A minibinder for a uracil-DNA glycosylase-like protein

The site on this target, a uracil-DNA glycosylase-like domain-containing protein from Alphaproteobacteria, poses a mixed chemical problem. A loop near the start of the chain lies beside helices bearing leucine, phenylalanine and glycine. A binder has to cover nonpolar surface there while accommodating the loop's polar backbone, which is costly to bury without hydrogen-bond partners.

The target sequence, which may be one domain of the protein, is: MIDLLAPNLRIVFCGTAKGIISARTGSFYANPSNRFYRTLHDTGLTDRQVDPKAFGDLLGFGIGLTDLNQRESGMDKVLSAEHFDIEAFRQKMVAFRPGVIAFTSLNAARIYFGDRKIAAGLQSKKLENIPIFALPSTSGANGHWTKDRHHWYQLAETLRTAPE

The starting design is a helical minibinder of 64 residues: MSYRYWAELLDRIVREGPEGIARVFREEYRRLKREGNEEAVRQLLLFAKYNHPAARHLAEEAAQ

Predicted starting complex, target first:
């Protein structure tokens, strides 16, 4: 399984693990009901809707993708493996130094912080001065999307106000 | 390196497939080394290590 990473990106999005369709196709957020790519376009993070099959195009917009769980098959709920994956994630983020880290679900953020009470939005804690956002899921299963989507617009606004 | 550079490098790697991946990285590594750009070499090796299993071997070879 590969990440989509390059040094000094504007933002890296991080999920818990790839969904079944994404894992089978070697891509990210590939379920047709997932709003991820449409949301990137609708918020202005990309100037066109990127096709999940061509997710590598996100690098040209300064966008990277990873997951906390890099395991490919079987049970992914081994506690020691989960802690190892979080430390590996930290090492990658510090090495690549994105401008922002954004968890693509509250569950991903809660796992990273070890805190069940993490709320959506900009977090008070950073990773070595890298700001962290927690975002509600873009999954088609999120029945609260109309209410939740403003957090993604807040993220985009934050990135637009970066110095030129 | 720019976002465009990385996007184009990834696109080239995808087009070349498994047989060409090592060659693409060796060519870029050698070019950047000849230019004396140590930071760009470091960034290329970091990119290779985390983005493509085949390219990971190139990063390891370059360290020898």
């Amino acid at each position: 399984m590969i990440d989509l990473l390059a040094p000094n990106l504007r933002i890296v999005f991080c999920g818990t693990a790839k969904g079944i369709i994404s894992a089978r196709t070697g891509s990210f957020y590939a379920n047709p009901s997932n709003r991820f790519y449409r949301t990137l376009h609708d918020t202005g993070l990309t100037d066109r809707q990127v096709d999940p099959k061509a997710f590598g195009d996100l690098l040209g917009f300064g966008i990277g993708l990873t997951d906390l769980n890099q395991r490919e098959s079987g049970m992914d709920k081994v506690l020691s493996a989960e802690h190892f994956d979080i430390e590996a994630f930290r090492q990658k983020m510090v090495a690549f130094r994105p401008g922002v880290i954004a968890f693509t679900s509250l569950n991903a953020a809660r796992i990273y912080f070890g805190d069940r009470k993490i709320a959506a939005g900009l977090q008070s804690k950073k990773l070595e001065n890298i700001p962290i956002f927690a975002l509600p899921s873009t999954s088609g299963a999120n029945g609260h999307w109309t209410k939740d989507r403003h957090h993604w617009y807040q993220l985009a606004e934050t990135l637009r106000t970066a110095p030129e | 390196m720019s976002y465009r550079y990385w996007a184009e490098l990834l696109d080239r790697i995808v087009r070349e497939g498994p047989e060409g991946i090592a060659r693409v990285f060796r060519e870029e590594y050698r070019r950047l080394k000849r230019e004396g750009n140590e930071e760009a070499v470091r960034q290329l090796l970091l990119f290779a290590k985390y983005n493509h299993p085949a390219a990971r071997h190139l990063a390891e070879e370059a360290a020898q």

All structures and binding outcomes described here come from computation, and none is measured.

The starting design meets the target with its first and third helices. On the first, Y3 lies against target L9, R10, G60 and G62, W6 covers target A6 and P7, A7 touches target L59, and L10 rests on target G56 and L59. On the third, Q43 meets target P7, L46 sits against target A95 and F96, F47 covers target L5 and A6, and Y50 lies along target K92 and F96. Binder N51 hydrogen-bonds to the backbone of target L5. Each candidate is made from the working design, the best so far, and compared with it. Substitutions always refer to the binder.

The first candidate combines Q43V and L46V on the third helix and is predicted to bind far worse. The model finds no reliable placement for it, so there are no new contacts to compare with the old ones at target P7, A95 and F96. Valine is shorter than either original residue and less comfortable in a helix. Lost reach and a less stable helix are both plausible causes, and neither substitution can be singled out.

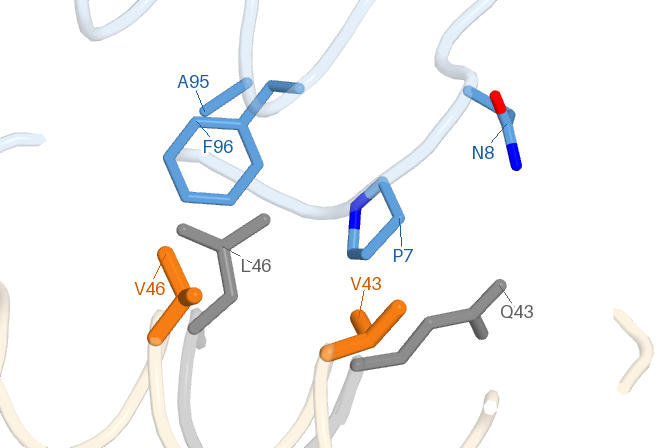
Q43V and L46V are overlaid on the earlier design's pose near target P7, N8, A95 and F96, with old side chains gray, new ones orange and target residues blue. These views use one predicted model apiece and draw its polar contacts as dashes; the description keeps to bonds found in a majority of the models.

L46G, tried alone, is predicted to be damaging. Leucine lies against target A95 and F96, whereas glycine only grazes F96. Removing the side chain probably leaves this nonpolar patch poorly covered. Binder D11 also comes close to target D57, and repulsion between their negative charges may add to the cost.

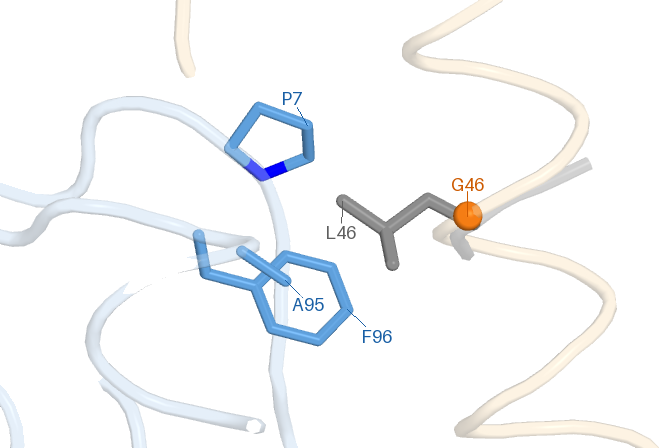
L46G is shown with target P7, A95 and F96.

With V14R on the first helix, the modelled interaction stays about the same. Valine has no consistent contact with the target, and the longer arginine just brushes target M1, F55 and G56. Such glancing contact appears to offer little, and the substitution is not kept.

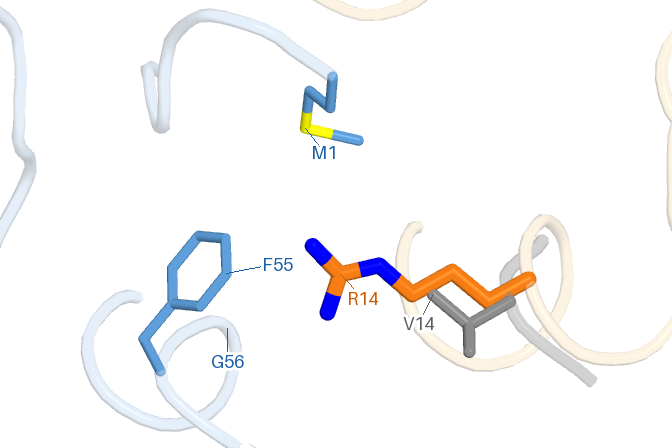
V14R is shown with target M1, F55 and G56.

A7Y, also on the first helix, is predicted to be tolerated, with no clear gain. Alanine touches only target L59. Tyrosine keeps that contact, extends over target D57 and G60, and hydrogen-bonds to D57, while binder M1 gains a backbone hydrogen bond with target N8. The added contacts do not explain the unchanged outcome, though hydrogen bonds at a surface often just replace bonds to water. The starting design remains the working design.

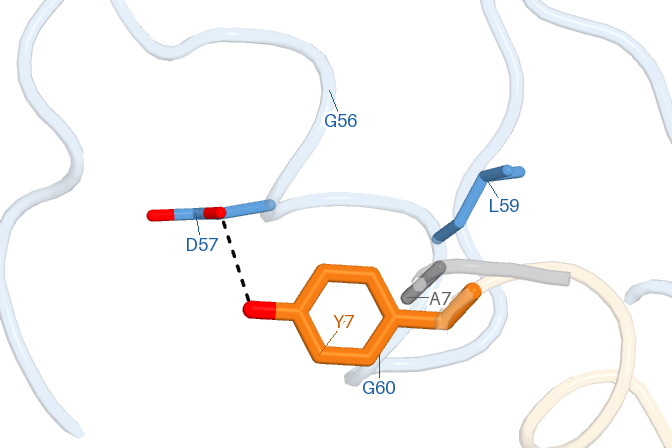
A7Y is shown with target G56, D57, L59 and G60.

Pairing L10Y on the first helix with A22R on the second is predicted to be advantageous. Tyrosine retains leucine's contacts with target G56 and L59 and reaches target L4 and F55 as well. Binder Y3 also gains a hydrogen bond to the backbone of target N8. Position 22 has no lasting target contact before or after, so broader coverage of nonpolar surface by the aromatic ring is the likelier explanation, although the substitutions are not tested separately. Both enter the working design.

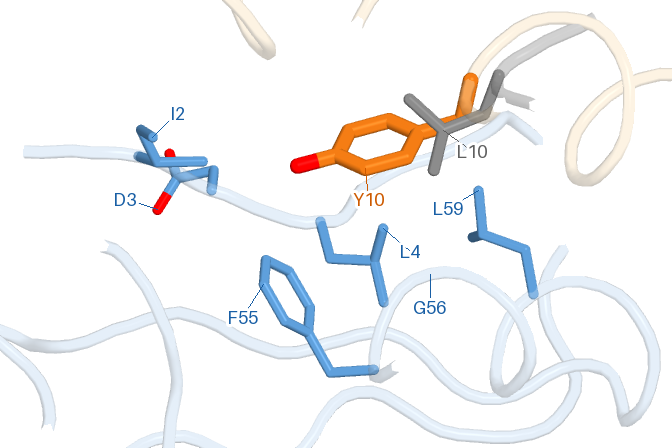
L10Y is shown with target I2, D3, L4, F55, G56 and L59.

The next candidate carries I13L and V14R on the first helix and I21A on the second, and the modelled interaction gets stronger. Positions 13 and 21 do not engage the target in either form. Where valine made no stable contact, R14 now lies against target F55 and hydrogen-bonds to the backbone of target G26. Binder Y10 adds a hydrogen bond to the backbone of target D3. Arginine suits such a spot because its long stem can rest on a ring while its tip donates to a carbonyl. Since V14R alone made no difference earlier, any benefit from it may depend on Y10 or on the accompanying substitutions adjusting the helices. All three are carried forward.

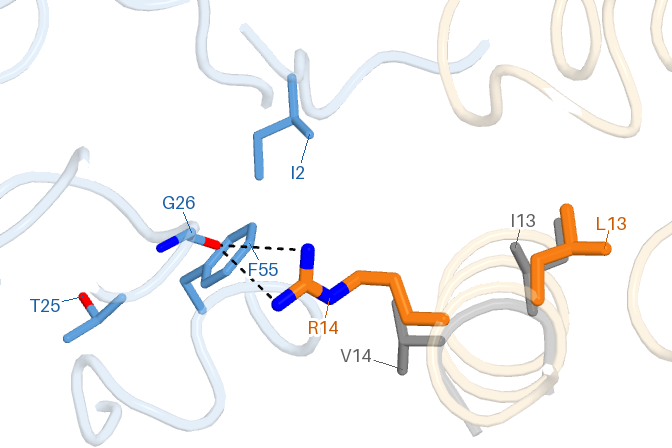
V14R and I13L are shown with target I2, T25, G26 and F55.

A40G on the third helix leaves predicted binding essentially unchanged. Neither alanine nor glycine holds a contact with the target here, so the lost methyl group seems to matter little. The working design keeps A40.

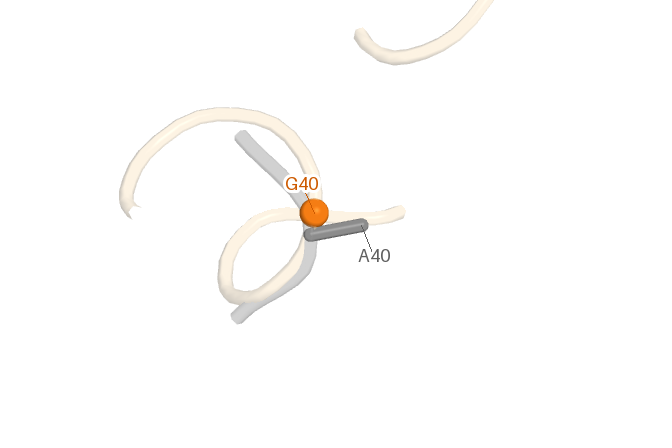
A40G is shown, with no target residue near enough to draw.

The candidate with L46F is predicted to bind worse. Phenylalanine meets target A95 and F96 just as leucine does, so the contacts alone do not account for the decline. A rigid, flat ring may fit this patch less well than a branched aliphatic side chain, even though both are hydrophobic.

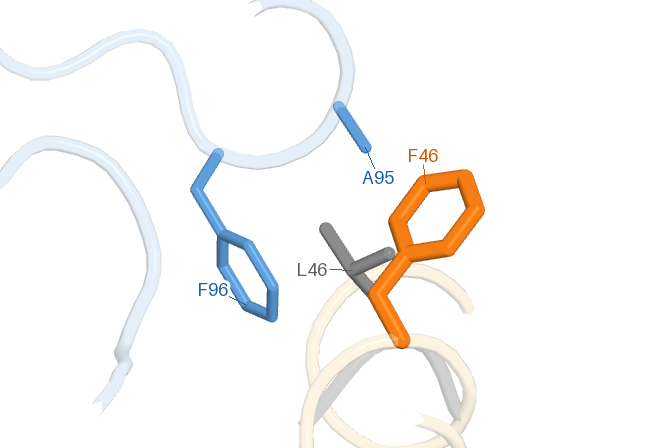
L46F is shown with target A95 and F96.

When Y10L and R14I are made together, the modelled interaction gets weaker. Leucine at position 10 touches target M1 and L59, giving up target L4, F55 and G56, and isoleucine at position 14 reaches only target M1. The hydrogen bonds to the backbone of target D3 and G26 disappear, as does the one from binder Y3 to target N8. Purely aliphatic side chains cannot make such bonds, which suggests that the original pair is useful for its polar tips as well as its reach. Y10 and R14 stay.

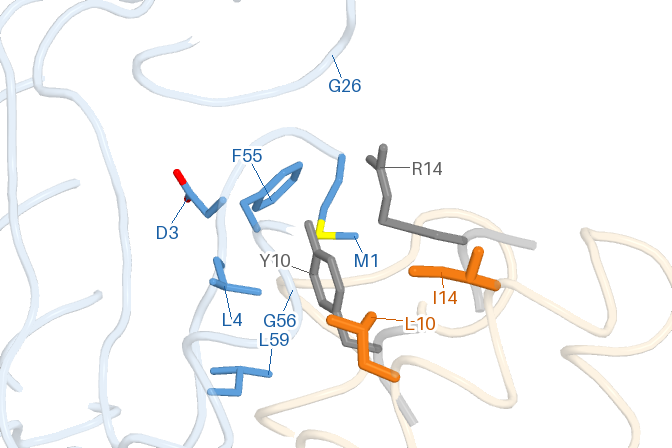
Y10L and R14I are shown with target M1, D3, L4, G26, F55, G56 and L59.

L46R is predicted to be damaging. Arginine preserves leucine's contacts with target A95 and F96 and adds a hydrogen bond to the backbone of A95. That bond apparently fails to make up for a poorer fit, or for the cost of holding a charged group against a nonpolar patch.

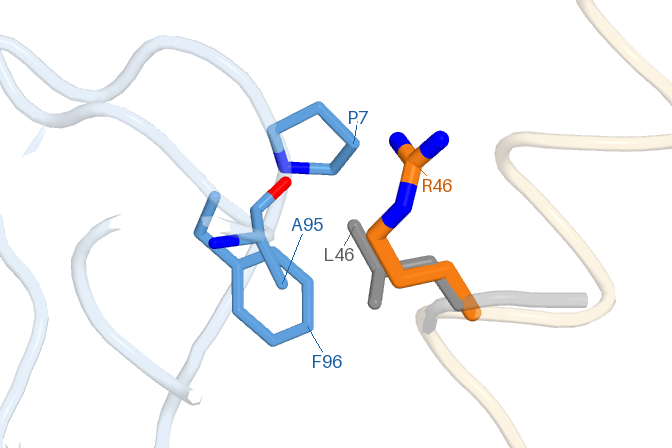
L46R is shown with target P7, A95 and F96.

A candidate combining Y10W and Q43V is predicted to bind far worse. Tryptophan covers target L4, F55, G56 and L59 as tyrosine does, but the hydrogen bond to the backbone of target D3 is gone. Valine at position 43 still touches target P7. These differences look modest beside so large a decline. The missing hydroxyl, the bulkier ring and valine's poor fit to a helix could each contribute, and neither substitution is kept.

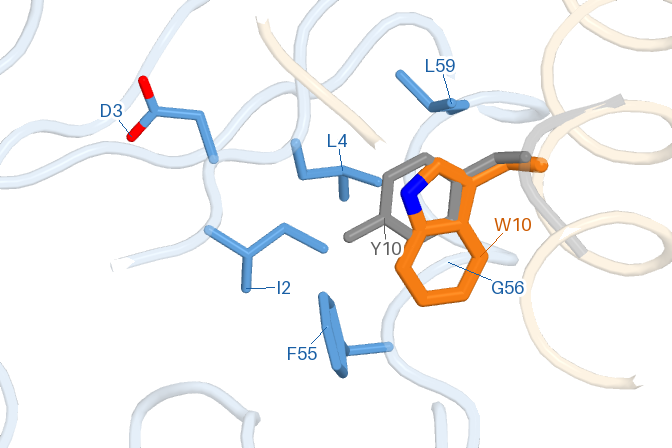
Y10W is shown with target I2, D3, L4, F55, G56 and L59.

R14Y on the first helix and F47M on the third together weaken the modelled interaction. Tyrosine only skims target T25, G26 and F55, losing arginine's backbone hydrogen bond and its firmer contact with F55. Methionine keeps phenylalanine's contacts with target L5 and A6 and adds target P7. The visible loss is at position 14, but a cost from removing the ring at position 47 cannot be excluded.

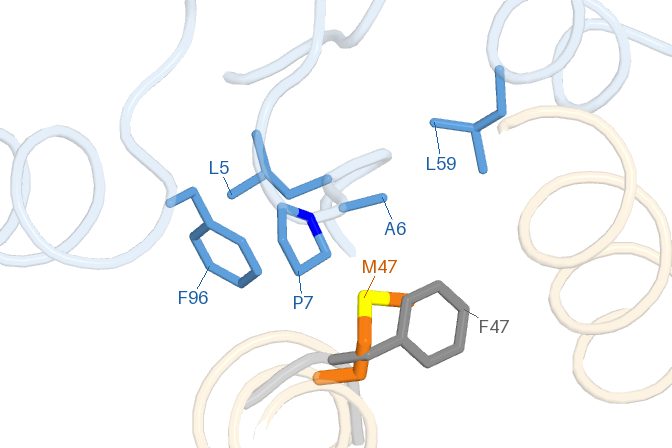
F47M is shown with target L5, A6, P7, L59 and F96.

Y3R, near the start of the first helix, is predicted to be tolerated. In the working design, tyrosine hydrogen-bonds to the backbone of target N8 and R10. Arginine keeps the bond to N8 and still lies against target R10, G60 and G62, but it loses the bond to R10 and the contact with target L9, and brings its positive charge near that of R10. A long side chain with a hydrogen-bond donor seems sufficient here. With no gain predicted, Y3 stays.

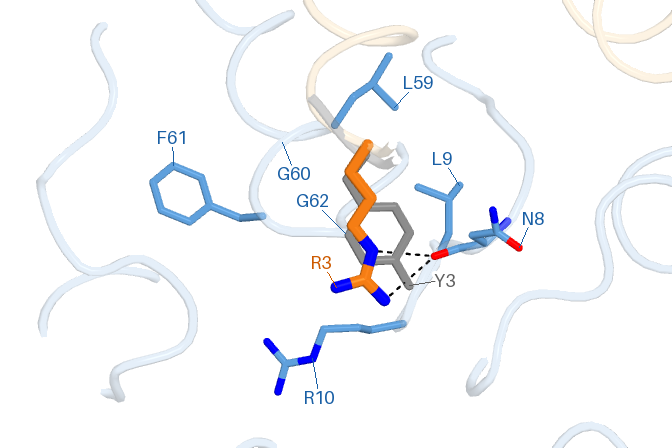
Y3R is shown with target N8, L9, R10 and L59 through G62.

The candidate bearing Y3G and Y50Q is predicted to bind worse. Glycine loses tyrosine's hydrogen bonds to the target loop and makes only faint contact with target L59 and G60, while binder W6 picks up a contact with L59. On the third helix, glutamine at position 50 still meets target K92 and F96. The emptied space at position 3 is the more obvious cause, though the loss of an aromatic ring beside target F96 may also count.

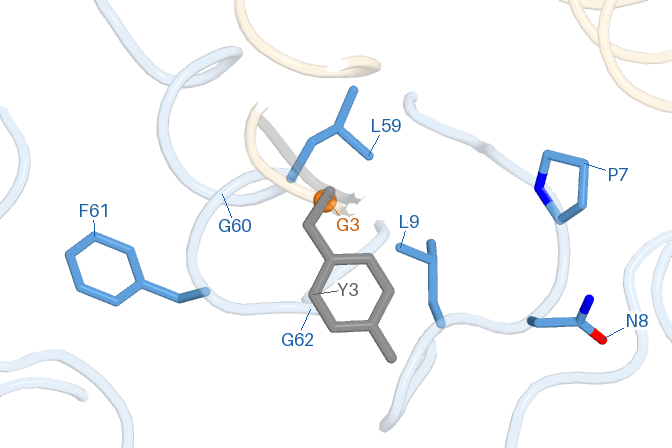
Y3G is shown with target P7, N8, L9 and L59 through G62.

Combining Y3R, W6F and R14I along the first helix is predicted to be damaging. Arginine at position 3 again keeps the hydrogen bond to target N8 and loses the one to target R10. Phenylalanine takes over tryptophan's contacts with target A6 and P7. Isoleucine gives up target G26 and F55 and scarcely reaches target I2. Because Y3R alone is tolerated, suspicion falls on the other two substitutions, which this candidate cannot separate.

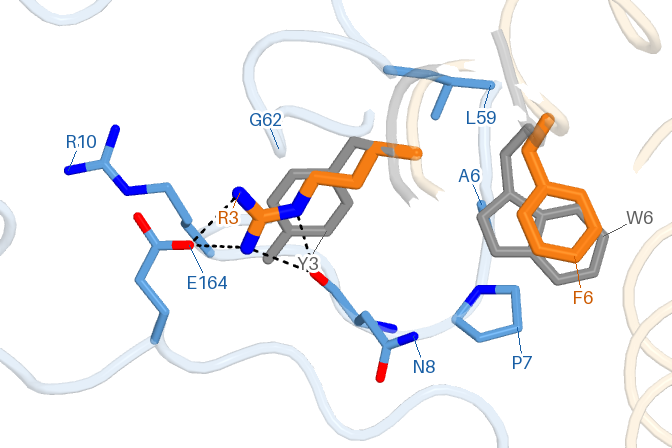
Y3R and W6F are shown with target residues including A6, P7, N8, R10, L59 and G62.

With W6F alone, the modelled interaction gets weaker. The smaller ring still rests on target A6 and P7, but contacts change around it. Binder Y3 loses its hydrogen bonds to the backbone of target N8 and R10 and trades target G60 for F61, and binder D11 approaches the like-charged target D57. Tryptophan's bulk may therefore help seat the first helix so that its neighbours meet the target well. W6 is retained.

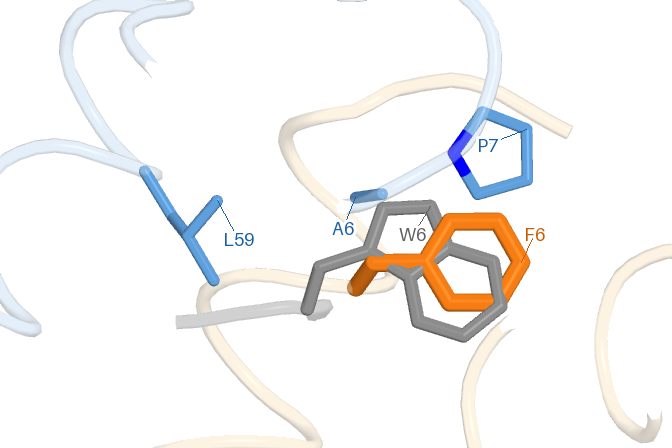
W6F is shown with target A6, P7 and L59.

A48G on the third helix is predicted to be advantageous. Neither residue makes a sustained contact with the target, but the backbone of nearby binder Y50 gains a hydrogen bond with the backbone of target D3. Glycine may give this part of the helix the room or flexibility to settle against the target loop, which would make the benefit indirect. The substitution joins the working design.

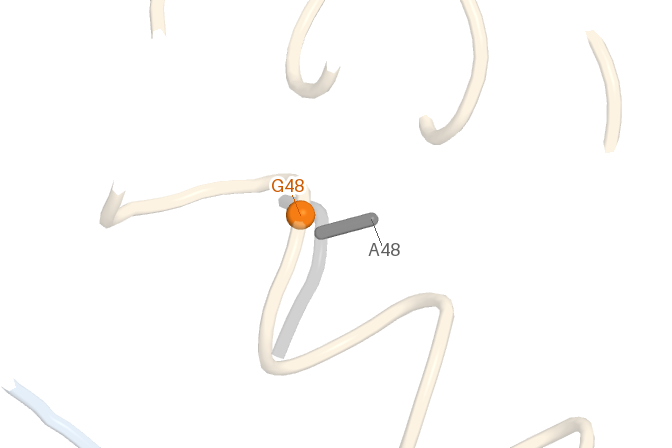
A48G is shown, with no target residue within drawing distance.

A candidate with R4V on the first helix and Q43M and L46Y on the third is predicted to bind far worse. Valine loses arginine's slight contact with target G60, methionine stays against target P7, and tyrosine keeps target F96 but loses A95. Elsewhere, the hydrogen bonds from binder Y3 to target N8 and R10 and from binder Y10 to target D3 are lost, and binder D11 nears target D57. New contacts from binder M1 to target N8 and from binder Y3 to target F61 evidently do not compensate. The pattern suggests a shift across the interface that cannot be assigned to one substitution, and none is kept.

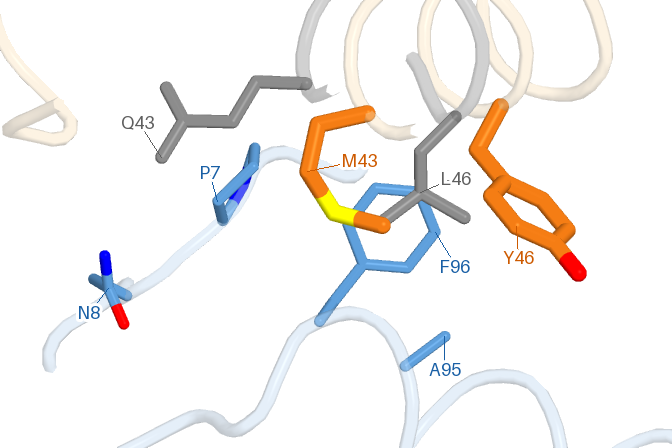
L46Y and Q43M are shown with target P7, N8, A95 and F96.

The best design overall carries L10Y, I13L, V14R, I21A, A22R and A48G. It is predicted to bind far better than the starting design, and its interface is modelled with confidence.

Its sequence is: MSYRYWAELYDRLRREGPEGARRVFREEYRRLKREGNEEAVRQLLLFGKYNHPAARHLAEEAAQ

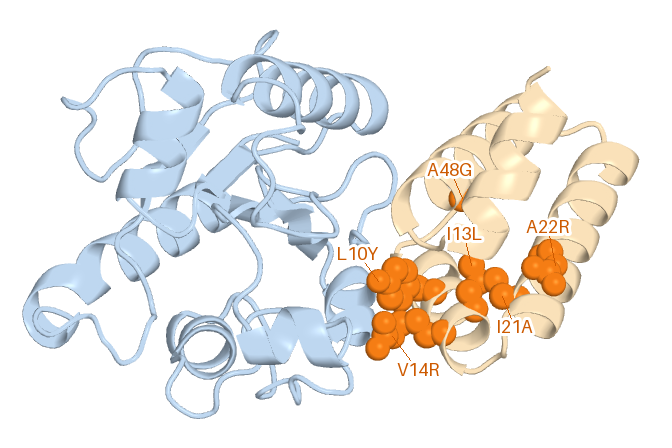
The final complex is shown with the target pale blue, the binder pale orange and the side chains that differ from the start as orange spheres.

The predictions favor a binder that covers this target's nonpolar patches while hydrogen-bonding to the backbone of its loops. On the first helix, that means tyrosine at position 10, spanning target L4, F55, G56 and L59 and bonding to target D3, together with arginine at position 14 reaching target G26 and F55. The support for both comes from combined substitutions. Position 6 does better with tryptophan than phenylalanine over target A6 and P7, and position 3 accepts a long hydrogen-bond donor, either tyrosine or arginine.

On the third helix, the predictions favor leucine at position 46 against target A95 and F96, where glycine, phenylalanine and arginine each fare worse. They also favor glycine at position 48, with Y50 lying on target K92 and F96 and bonding through its backbone to target D3. Binder F47, N51 and P53 complete the interface at target A6, L5 and I2 respectively, though none is tested alone. Glutamine is the safest choice at position 43, since every large predicted loss includes its replacement, always alongside other substitutions. The changes to avoid are those that strip the hydrogen bonds to the target's backbone, and possibly those that draw binder D11 toward target D57. An added contact is not enough by itself to improve predicted binding.